The target is an Rpn family recombination-promoting nuclease/putative transposase from Bacillaceae.

Target sequence: MTKEYLDLKMDFMFKQLFGHPSRKNITIAFLNDLLNRKGQDRIVDVRYENTERIKSDPDGKTGLLDILVYTSNHERINIEIQVGNQHNMTERVLYYWAKLFFSPLASGQNDTELVPTIMISILNYPLFPHQNDRFHNSFHIYEDLDFYMWGSHLEFHTFDLTKFSQVKVETI

Starting nanobody, numbered sequentially along the chain: QLQLVESGGGLVQAGGSLRLSCTASGQTFLMGWFRQGPGKEREFVAVIFHATGSTYYVDSVKGRFTISRDNAKNTLYLQMNSLKSEDTAVYYCAAVSPANIQIGYWGKGTRVTVSS

A model of the two together, with the target as the first chain:
């Protein structure tokens, strides 16, 4: 029952596109595309970081793409593809954001400044099914009445593939 | 089960052009081309992200190859211009289905031979 579901592994294609530092230009291009970064705001370089210290069981039950980078814009970005377990995803994203946000940068810096930490979730189910029909949603911390930002250190993005699938049902 | 069928490979002289096609049997989240030269490992060539239409290429083919997609025909293309002998390889179409985003699907490949 759950054993087959838990034994899913990252496919060769995803490993080839995103899994090796020698092909980081693909990851950079993907991030700029997902975050709609243009001109001076574009990421031009990344350094990969190890996600295993933050996730639970390295032999475990993920089968998910999970990439962590520090970018030329001095920010930390996590990309995660999730299938299933949709009922706790908002808590999961917040939990791992907190773990990443407080984790030291891999360069061994002490007392380092906290950096913007961005969580990108690509989902095969609607996380907020009754709010809107958009493929992409982004979240920041805003003041409740006048909507100015608390800061830029917390930023979440969701990409709902069920909205993508609905656009693609037409064929010739 | 997503199926990918490539066509358009063949023998071409250096400096020439060739267009590869790949028809998908279902919806794709992203599609791309990989290639495997003699005695080499399979390597990335180009990818197109369906949601945004953004395209990305390995440096060795930038400016010479163009990846594109015809959504009406559910077909991926690779236009290869100014071909070099080092472009000789089996070219594989690859895709990810939104229905199973952890598994990449591969075509059987189409051979491209560039003679000098």
């Amino acid at each position: 029952m759950t054993k087959e579901y838990l034994d899913l592994k990252m496919d060769f294609m995803f490993k080839q596109l995103f899994g090796h530092p020698s092909r980081k230009n693909i990851t950079i291009a993907f991030l700029n595309d997902l975050l709609n970064r243009k001109g001076q705001d574009r990421i031009v370089d990344v350094r990969y970081e190890n996600t295993e210290r933050i996730k639970s069981d390295p032999d475990g039950k993920t089968g998910l793409l999970d990439i962590l980078v520090y970018t030329s814009n001095h920010e930390r970005i996590n990309i995660e593809i999730q299938v299933g377990n949709q009922h706790n995803m908002t808590e999961r994203v917040l939990y791992y954001w907190a773990k990443l946000f407080f984790s030291p940068l891999a360069s061994g810096q002490n007392d380092t400044e906290l950096v913007p930490t961005i969580m990108i979730s690509i989902l095969n189910y609607p996380l907020f099914p009754h709010q809107n029909d958009r493929f992409h949603n982004s979240f920041h911390i805003y003041e409740d009445l006048d909507f100015y930002m608390w800061g830029s250190h917390l930023e979440f993005h969701t990409f709902d593939l069920t909205k993508f699938s609905q656009v693609k049902v037409e064929t010739i | 089960q997503l199926q990918l069928v490539e066509s358009g490979g063949g023998l071409v002289q250096a400096g020439g052009s060739l267009r590869l096609s790949c028809t998908a049997s279902g919806q794709t989240f992203l599609m791309g081309w990989f290639r495997q030269g003699p005695g080499k490992e399979r390597e990335f060539v180009a990818v197109i992200f369906h949601a945004t239409g953004s395209t990305y290429y390995v440096d060795s083919v930038k400016g010479r190859f163009t990846i594109s997609r015809d959504n009406a025909k559910n077909t991926l293309y690779l236009q290869m211009n100014s071909l070099k002998s080092e472009d000789t390889a089996v070219y594989y179409c690859a895709a990810v289905s939104p229905a199973n985003i952890q598994i990449g699907y591969w075509g059987k490949g189409t051979r491209v031979t560039v003679s000098s």

Every structure and outcome here comes from a computer prediction, and nothing has been measured in a laboratory.

The first variant carries Q27S in the binder's CDR1, where Gln27 only grazes Ser165 in a loop near the target's C-terminus. The predicted effect is neutral, and the replacement is not kept. Ser27 makes the same faint contact, so the longer glutamine seems to add little here.

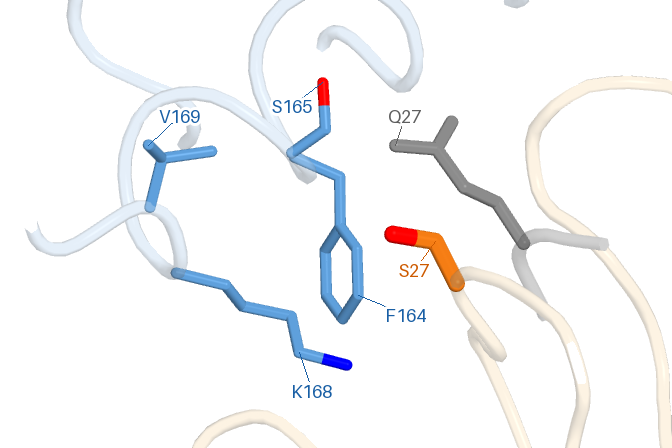
Q27S near target Phe164, Ser165, Lys168 and Val169, with the old side chain in gray, the new one in orange and target residues in blue. Only one of the repeated predictions is pictured each time, with dashes for its possible hydrogen bonds; the description keeps to bonds found in a majority of the models.

F49N and G104S are tried together. In CDR2, Phe49 rests against the target's helical Phe18 and Phe30, while the backbone of Gly104 in CDR3 hydrogen-bonds to target Asp11. This variant is predicted to bind much more weakly than the parent sequence and is dropped. It has no reliable modelled pose. Asparagine may be a poor partner for two aromatic rings, or serine may crowd the backbone bond, but the two effects cannot be separated.

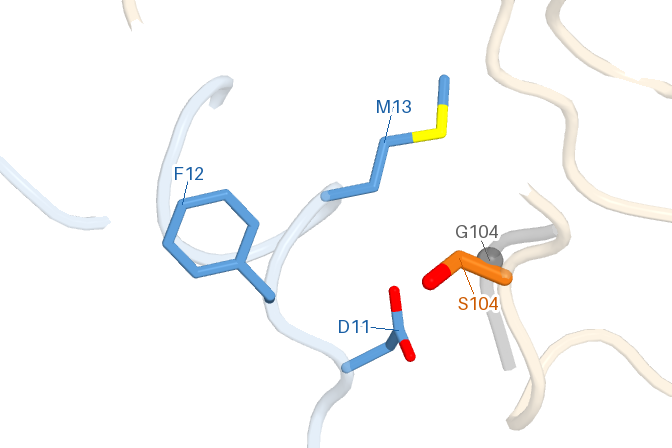
G104S beside target Asp11, Phe12 and Met13, with the variant overlaid on the parent's pose.

Q27Y puts an aromatic ring where the binder's Gln27 brushes target Ser165. The replacement is computed to be highly unfavorable, so glutamine stays. The binder's placement becomes uncertain. Since serine is tolerated, the bulk of tyrosine beside the target loop is a likelier cause than the loss of glutamine.

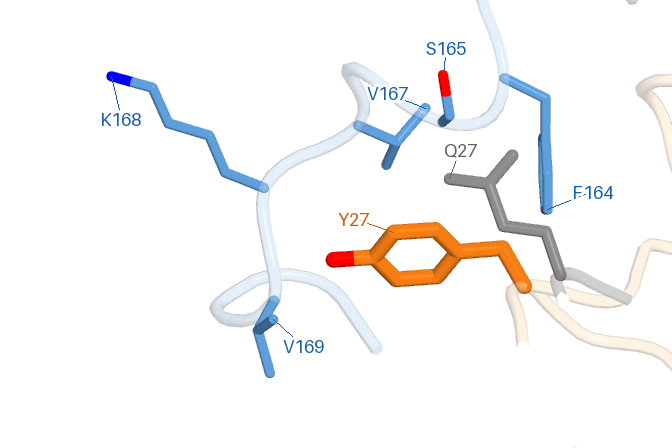
Q27Y with target Phe164, Ser165, Val167, Lys168 and Val169.

Another variant pairs F49Y with A95V. The binder's Phe49 contacts target Phe18 and Phe30, and Ala95, at the base of CDR3, just reaches target Met13. The pair is predicted to weaken binding greatly and is set aside. No dependable complex emerges. A hydroxyl could be costly to bury among phenylalanines, and a branched valine could disturb the base of the loop; either might be responsible.

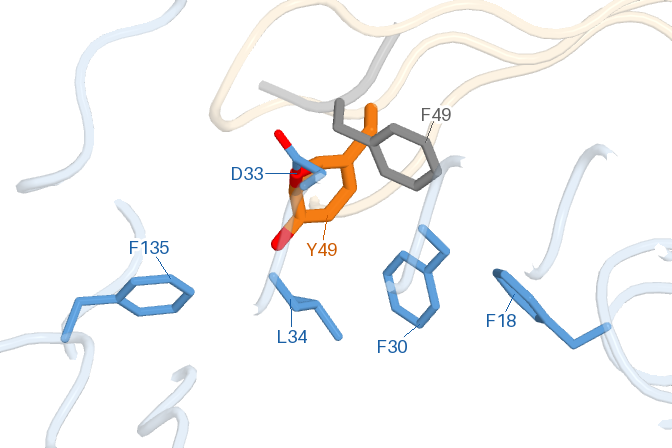
F49Y among target Phe18, Phe30, Asp33, Leu34 and Phe135.

S54G removes a CDR2 side chain that lies against Asp33, on a target helix, and hydrogen-bonds to it. By the score, the variant is level with the parent sequence, which is retained. Gly54 hardly meets Asp33, suggesting that the serine's bond is dispensable in this setting.

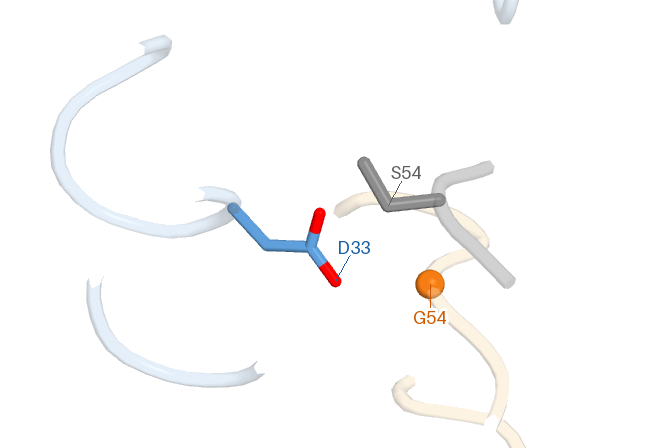
S54G next to target Asp33.

L30K and S54R introduce two positive charges. The binder's Leu30 sits against the target's helical Met13 and Leu17, and Ser54 bonds to target Asp33. The predicted effect is strongly negative, and neither replacement is kept. The pose is too uncertain to read. Lysine in a hydrophobic patch is a plausible cause, although arginine may also be too large for its site, despite the acidic neighbor.

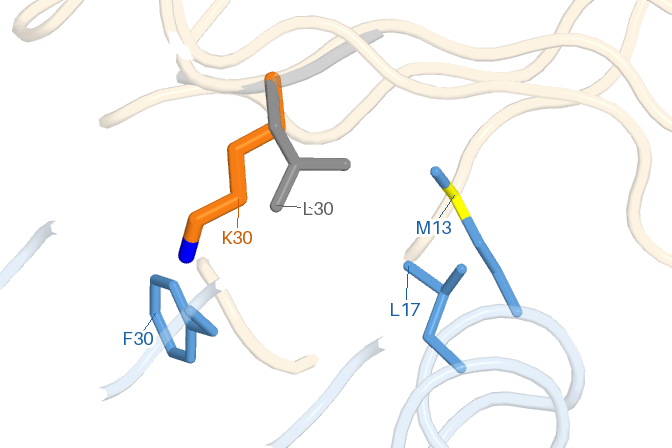
L30K with target Met13, Leu17 and Phe30, the variant superimposed on the parent's pose.

T52V exchanges a hydroxyl for a methyl group in CDR2, where Thr52 touches target Asp33 and hydrogen-bonds to it. The variant is predicted to bind more tightly and becomes the parent sequence. Val52 bonds to Asp33 through its backbone and lies against both Asp33 and target Asn36. Nearby, the binder's Phe49 trades target Phe18 for Ala29 and Asp33. Valine keeps the branched shape of threonine and may let the loop settle along the helix with its backbone supplying the polar contact.

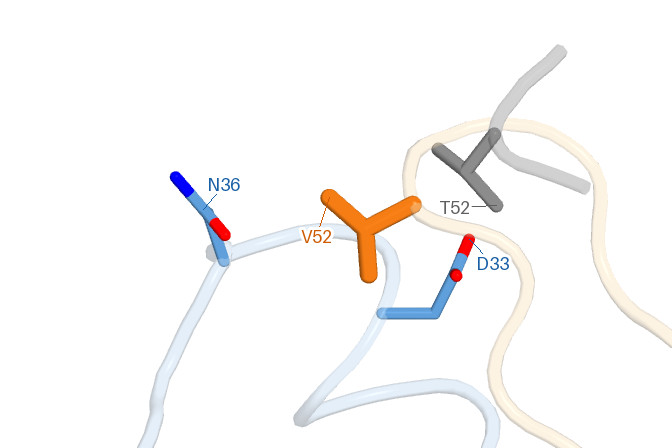
T52V beside target Asp33 and Asn36.

F49L alters the binder ring that now meets target Ala29, Phe30 and Asp33. It is far inferior by the score, so Phe49 remains. The leucine variant cannot be placed with confidence. As a lone replacement, it suggests that hydrophobicity is not enough here and that the size or flat face of phenylalanine matters.

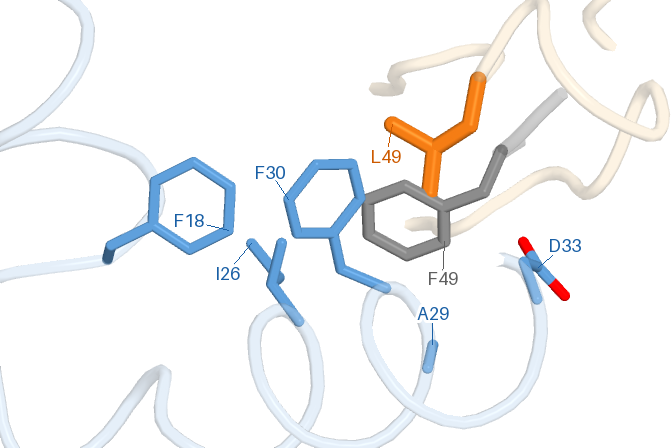
F49L with target Phe18, Ile26, Ala29, Phe30 and Asp33.

S54A and Y56F each remove a hydroxyl from the binder. Ser54 now bonds to target Asp33 through both backbone and side chain, while Tyr56 lies along the target's helical Asn25, Ile26 and Ala29. The combination is computed to be very unfavorable and is discarded. There is no trustworthy pose, and the parent's contacts do not settle the cause. Glycine is tolerated at position 54 in the starting design, but alanine in the present loop may behave differently.

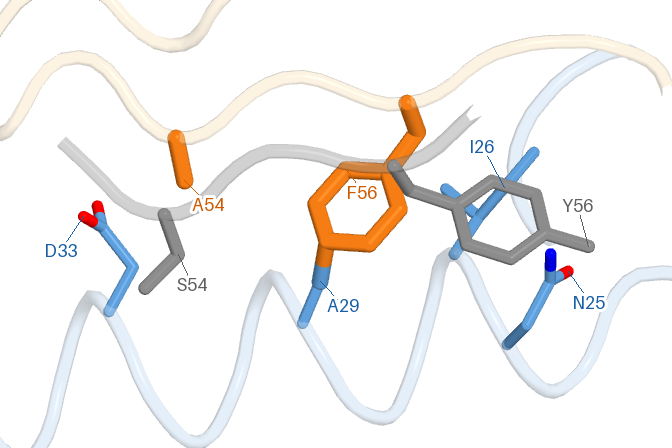
Y56F and S54A with target Asn25, Ile26, Ala29 and Asp33.

In CDR3, P98I replaces a proline that leans on the target loop residues Leu161 and Phe164. It is predicted to weaken binding substantially, and proline is kept. The binder shifts: Ile98 meets target Asn124 and Leu161 but not Phe164, and the binder's Ala51 loses its backbone bond to target Asp33. The rigid, compact proline probably holds CDR3 in a shape that lets the other loops seat as well.

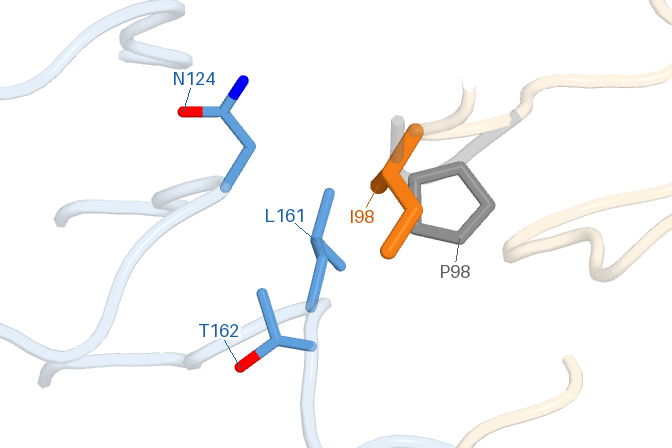
P98I near target Asn124, Leu161 and Thr162, with the parent binder overlaid on the new pose.

L30K is next combined with Y56M. In this parent, the binder's Leu30 lightly contacts target Phe14, Leu17, Phe18 and Phe30, and Tyr56 covers target Asn25, Ile26 and Ala29. The variant is predicted to bind far more weakly and is not carried forward. Its binding geometry is unresolved. Both variants containing Lys30 fare poorly, consistent with a penalty for charge in nonpolar surroundings, though neither isolates that replacement.

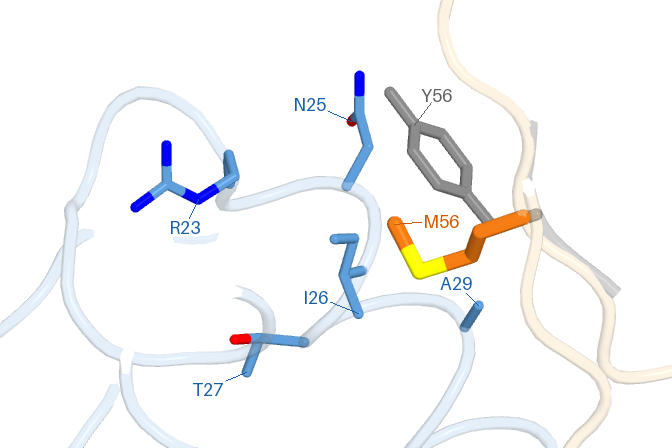
Y56M with target Arg23, Asn25, Ile26, Thr27 and Ala29, the variant placed on the parent's pose.

F29I and H50I turn two binder rings into branched aliphatic groups. Phe29 in CDR1 contacts target Ile122, Phe135, Leu161 and Phe164, and His50 in CDR2 contacts target Phe135, Phe164 and Gln166. Their predicted effect is large and negative, leaving the parent sequence unchanged. No convincing pose is found. Isoleucine may be unable to match the broad contact these rings make with the target's phenylalanines, but the share of each position is unknown.

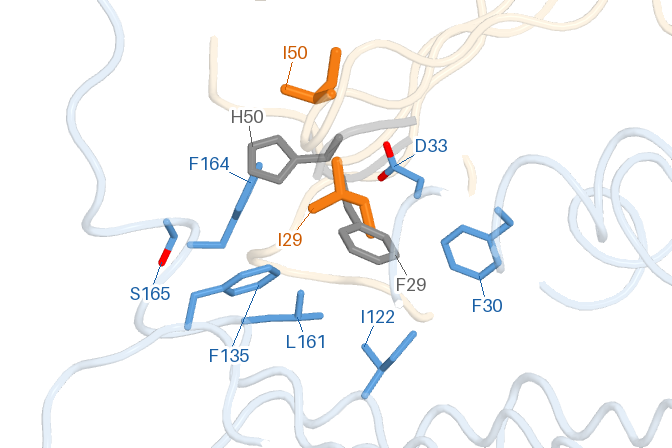
H50I and F29I among target Phe30, Asp33, Ile122, Phe135, Leu161, Phe164 and Ser165.

Y56T and A94F shrink one binder side chain and enlarge another. Tyr56 lies on target Asn25, Ile26 and Ala29, while Ala94, at the start of CDR3, touches target Met13. The variant is superior by the score, and both replacements enter the parent sequence. Thr56 keeps the same partners as tyrosine, and Phe94 reaches target Leu17 as well as Met13. Fuller coverage of that hydrophobic helix face may explain the gain, although neither replacement is tested alone.

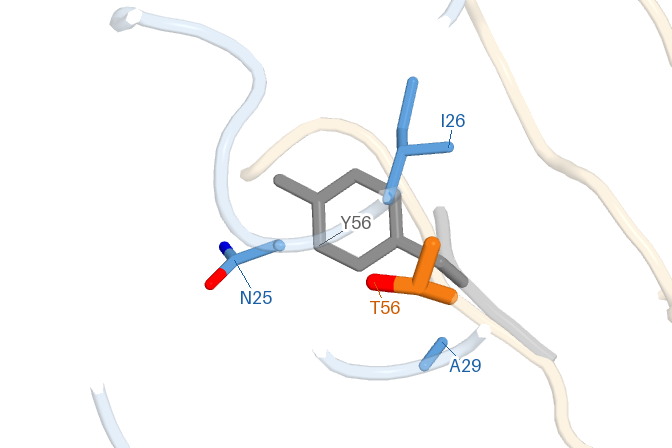
Y56T against target Asn25, Ile26 and Ala29.

A51K lengthens a CDR2 residue that touches target Asp33 and bonds to it through the backbone. The replacement is predicted to strengthen binding and is adopted. Lys51 preserves those interactions, extends to target Leu34 and the strand residues His136 and Phe159, and hydrogen-bonds to His136. Lysine probably suits this site because its hydrocarbon stem can lie along nonpolar side chains while its amino group finds a polar partner.

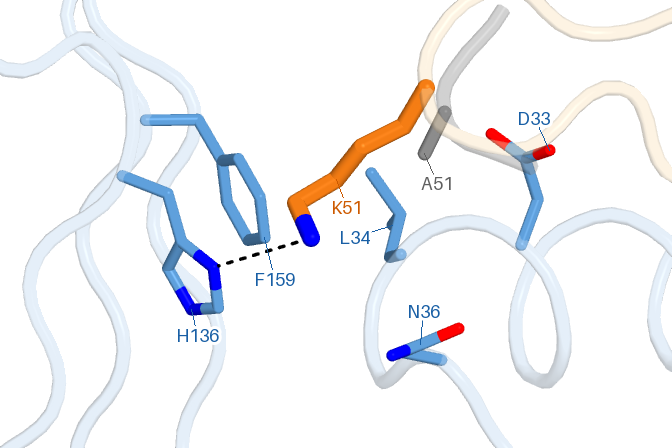
A51K with target Asp33, Leu34, Asn36, His136 and Phe159.

I103T makes a CDR3 side chain smaller and more polar at a position that only skims target Met10. Predicted binding is essentially unchanged, and the parent sequence keeps isoleucine. Thr103 has no consistent target contact, which fits a peripheral position with little to lose.

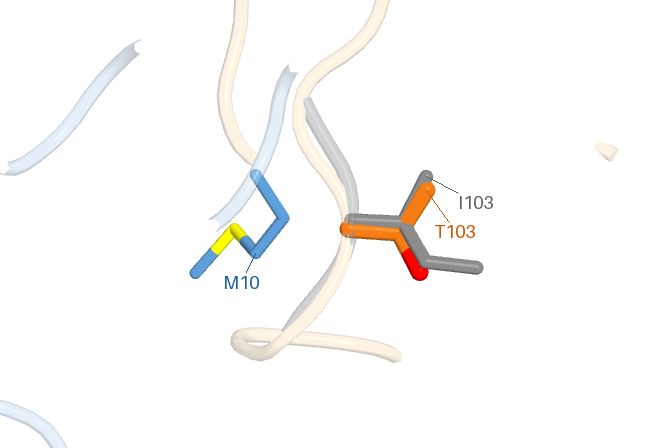
I103T near target Met10.

I101D places an acid in CDR3 where Ile101 nestles against the target's strand residues Leu64 and Ile81 and its loop residue Leu161. The change is computed to be strongly unfavorable and is rejected. Asp101 has only a glancing contact with target Val83, and the binder moves, losing the backbone bond between its Gly53 and target Asp33. The cost of burying a carboxylate likely drives the loop off this hydrophobic patch.

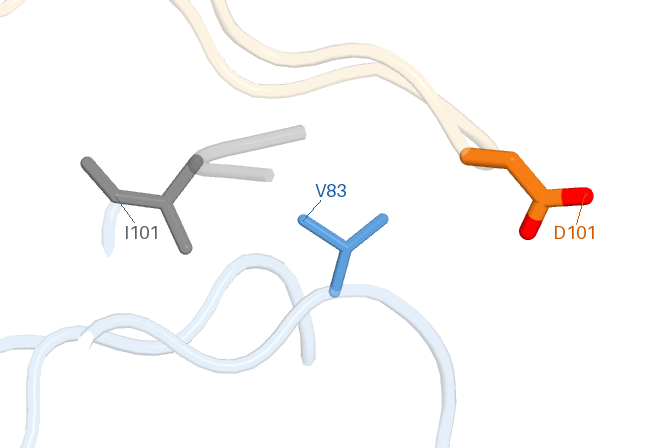
I101D beside target Val83, with the parent binder superimposed on the new pose.

Q27W replaces the binder's Gln27, which by now rests on target Phe164 and Gln166. The variant is predicted to bind much more weakly, and glutamine is retained. Trp27 contacts target Phe164 and Ser165 in a shifted pose, where the binder's Lys51 leaves target Leu34 and Ser54 loses hydrogen bonds to target Asp33. As with tyrosine, a large ring here appears hard to accommodate without disturbing the rest of the interface.

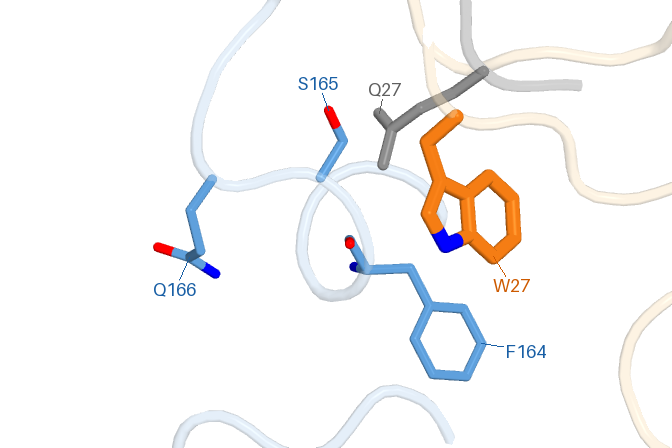
Q27W with target Phe164, Ser165 and Gln166.

The best design overall carries A51K, T52V, Y56T and A94F. It has a confidently modelled interface and is predicted to bind far more tightly than the starting nanobody.

Final sequence: QLQLVESGGGLVQAGGSLRLSCTASGQTFLMGWFRQGPGKEREFVAVIFHKVGSTTYVDSVKGRFTISRDNAKNTLYLQMNSLKSEDTAVYYCFAVSPANIQIGYWGKGTRVTVSS

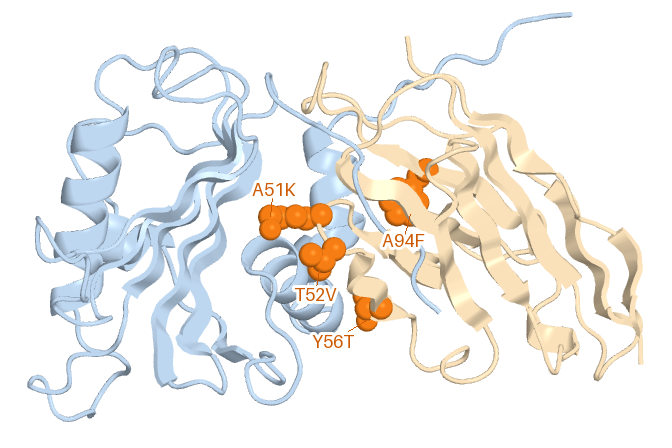
The whole final complex, with the target in pale blue, the binder in pale orange and the side chains that differ from the start as orange spheres.

For this target, the predictions favor a binder that covers a broad hydrophobic surface while its CDR2 backbone, from Lys51 through Ser54, hydrogen-bonds to target Asp33. In that loop they favor valine at 52 and lysine at 51, which is long enough to reach target His136 and Phe159. Binder position 49 does best as phenylalanine, against target Phe18 and Phe30. In CDR3, the preferences are proline at 98, against target Leu161 and Phe164, and a hydrophobic residue such as isoleucine at 101, against target Leu64 and Ile81. The binder's Phe94, on target Met13 and Leu17, and Thr56 are favored as a pair. Keeping its Phe29, Leu30 and His50 is also supported, though only by double replacements.

The predictions disfavor large aromatic rings at binder position 27, leucine at 49, isoleucine at 98, a negative charge at 101 and probably a positive charge at 30. Smaller residues at 27, 54 and 103 (serine, glycine and threonine, respectively) are tolerated in the backgrounds tried, but bring no predicted gain.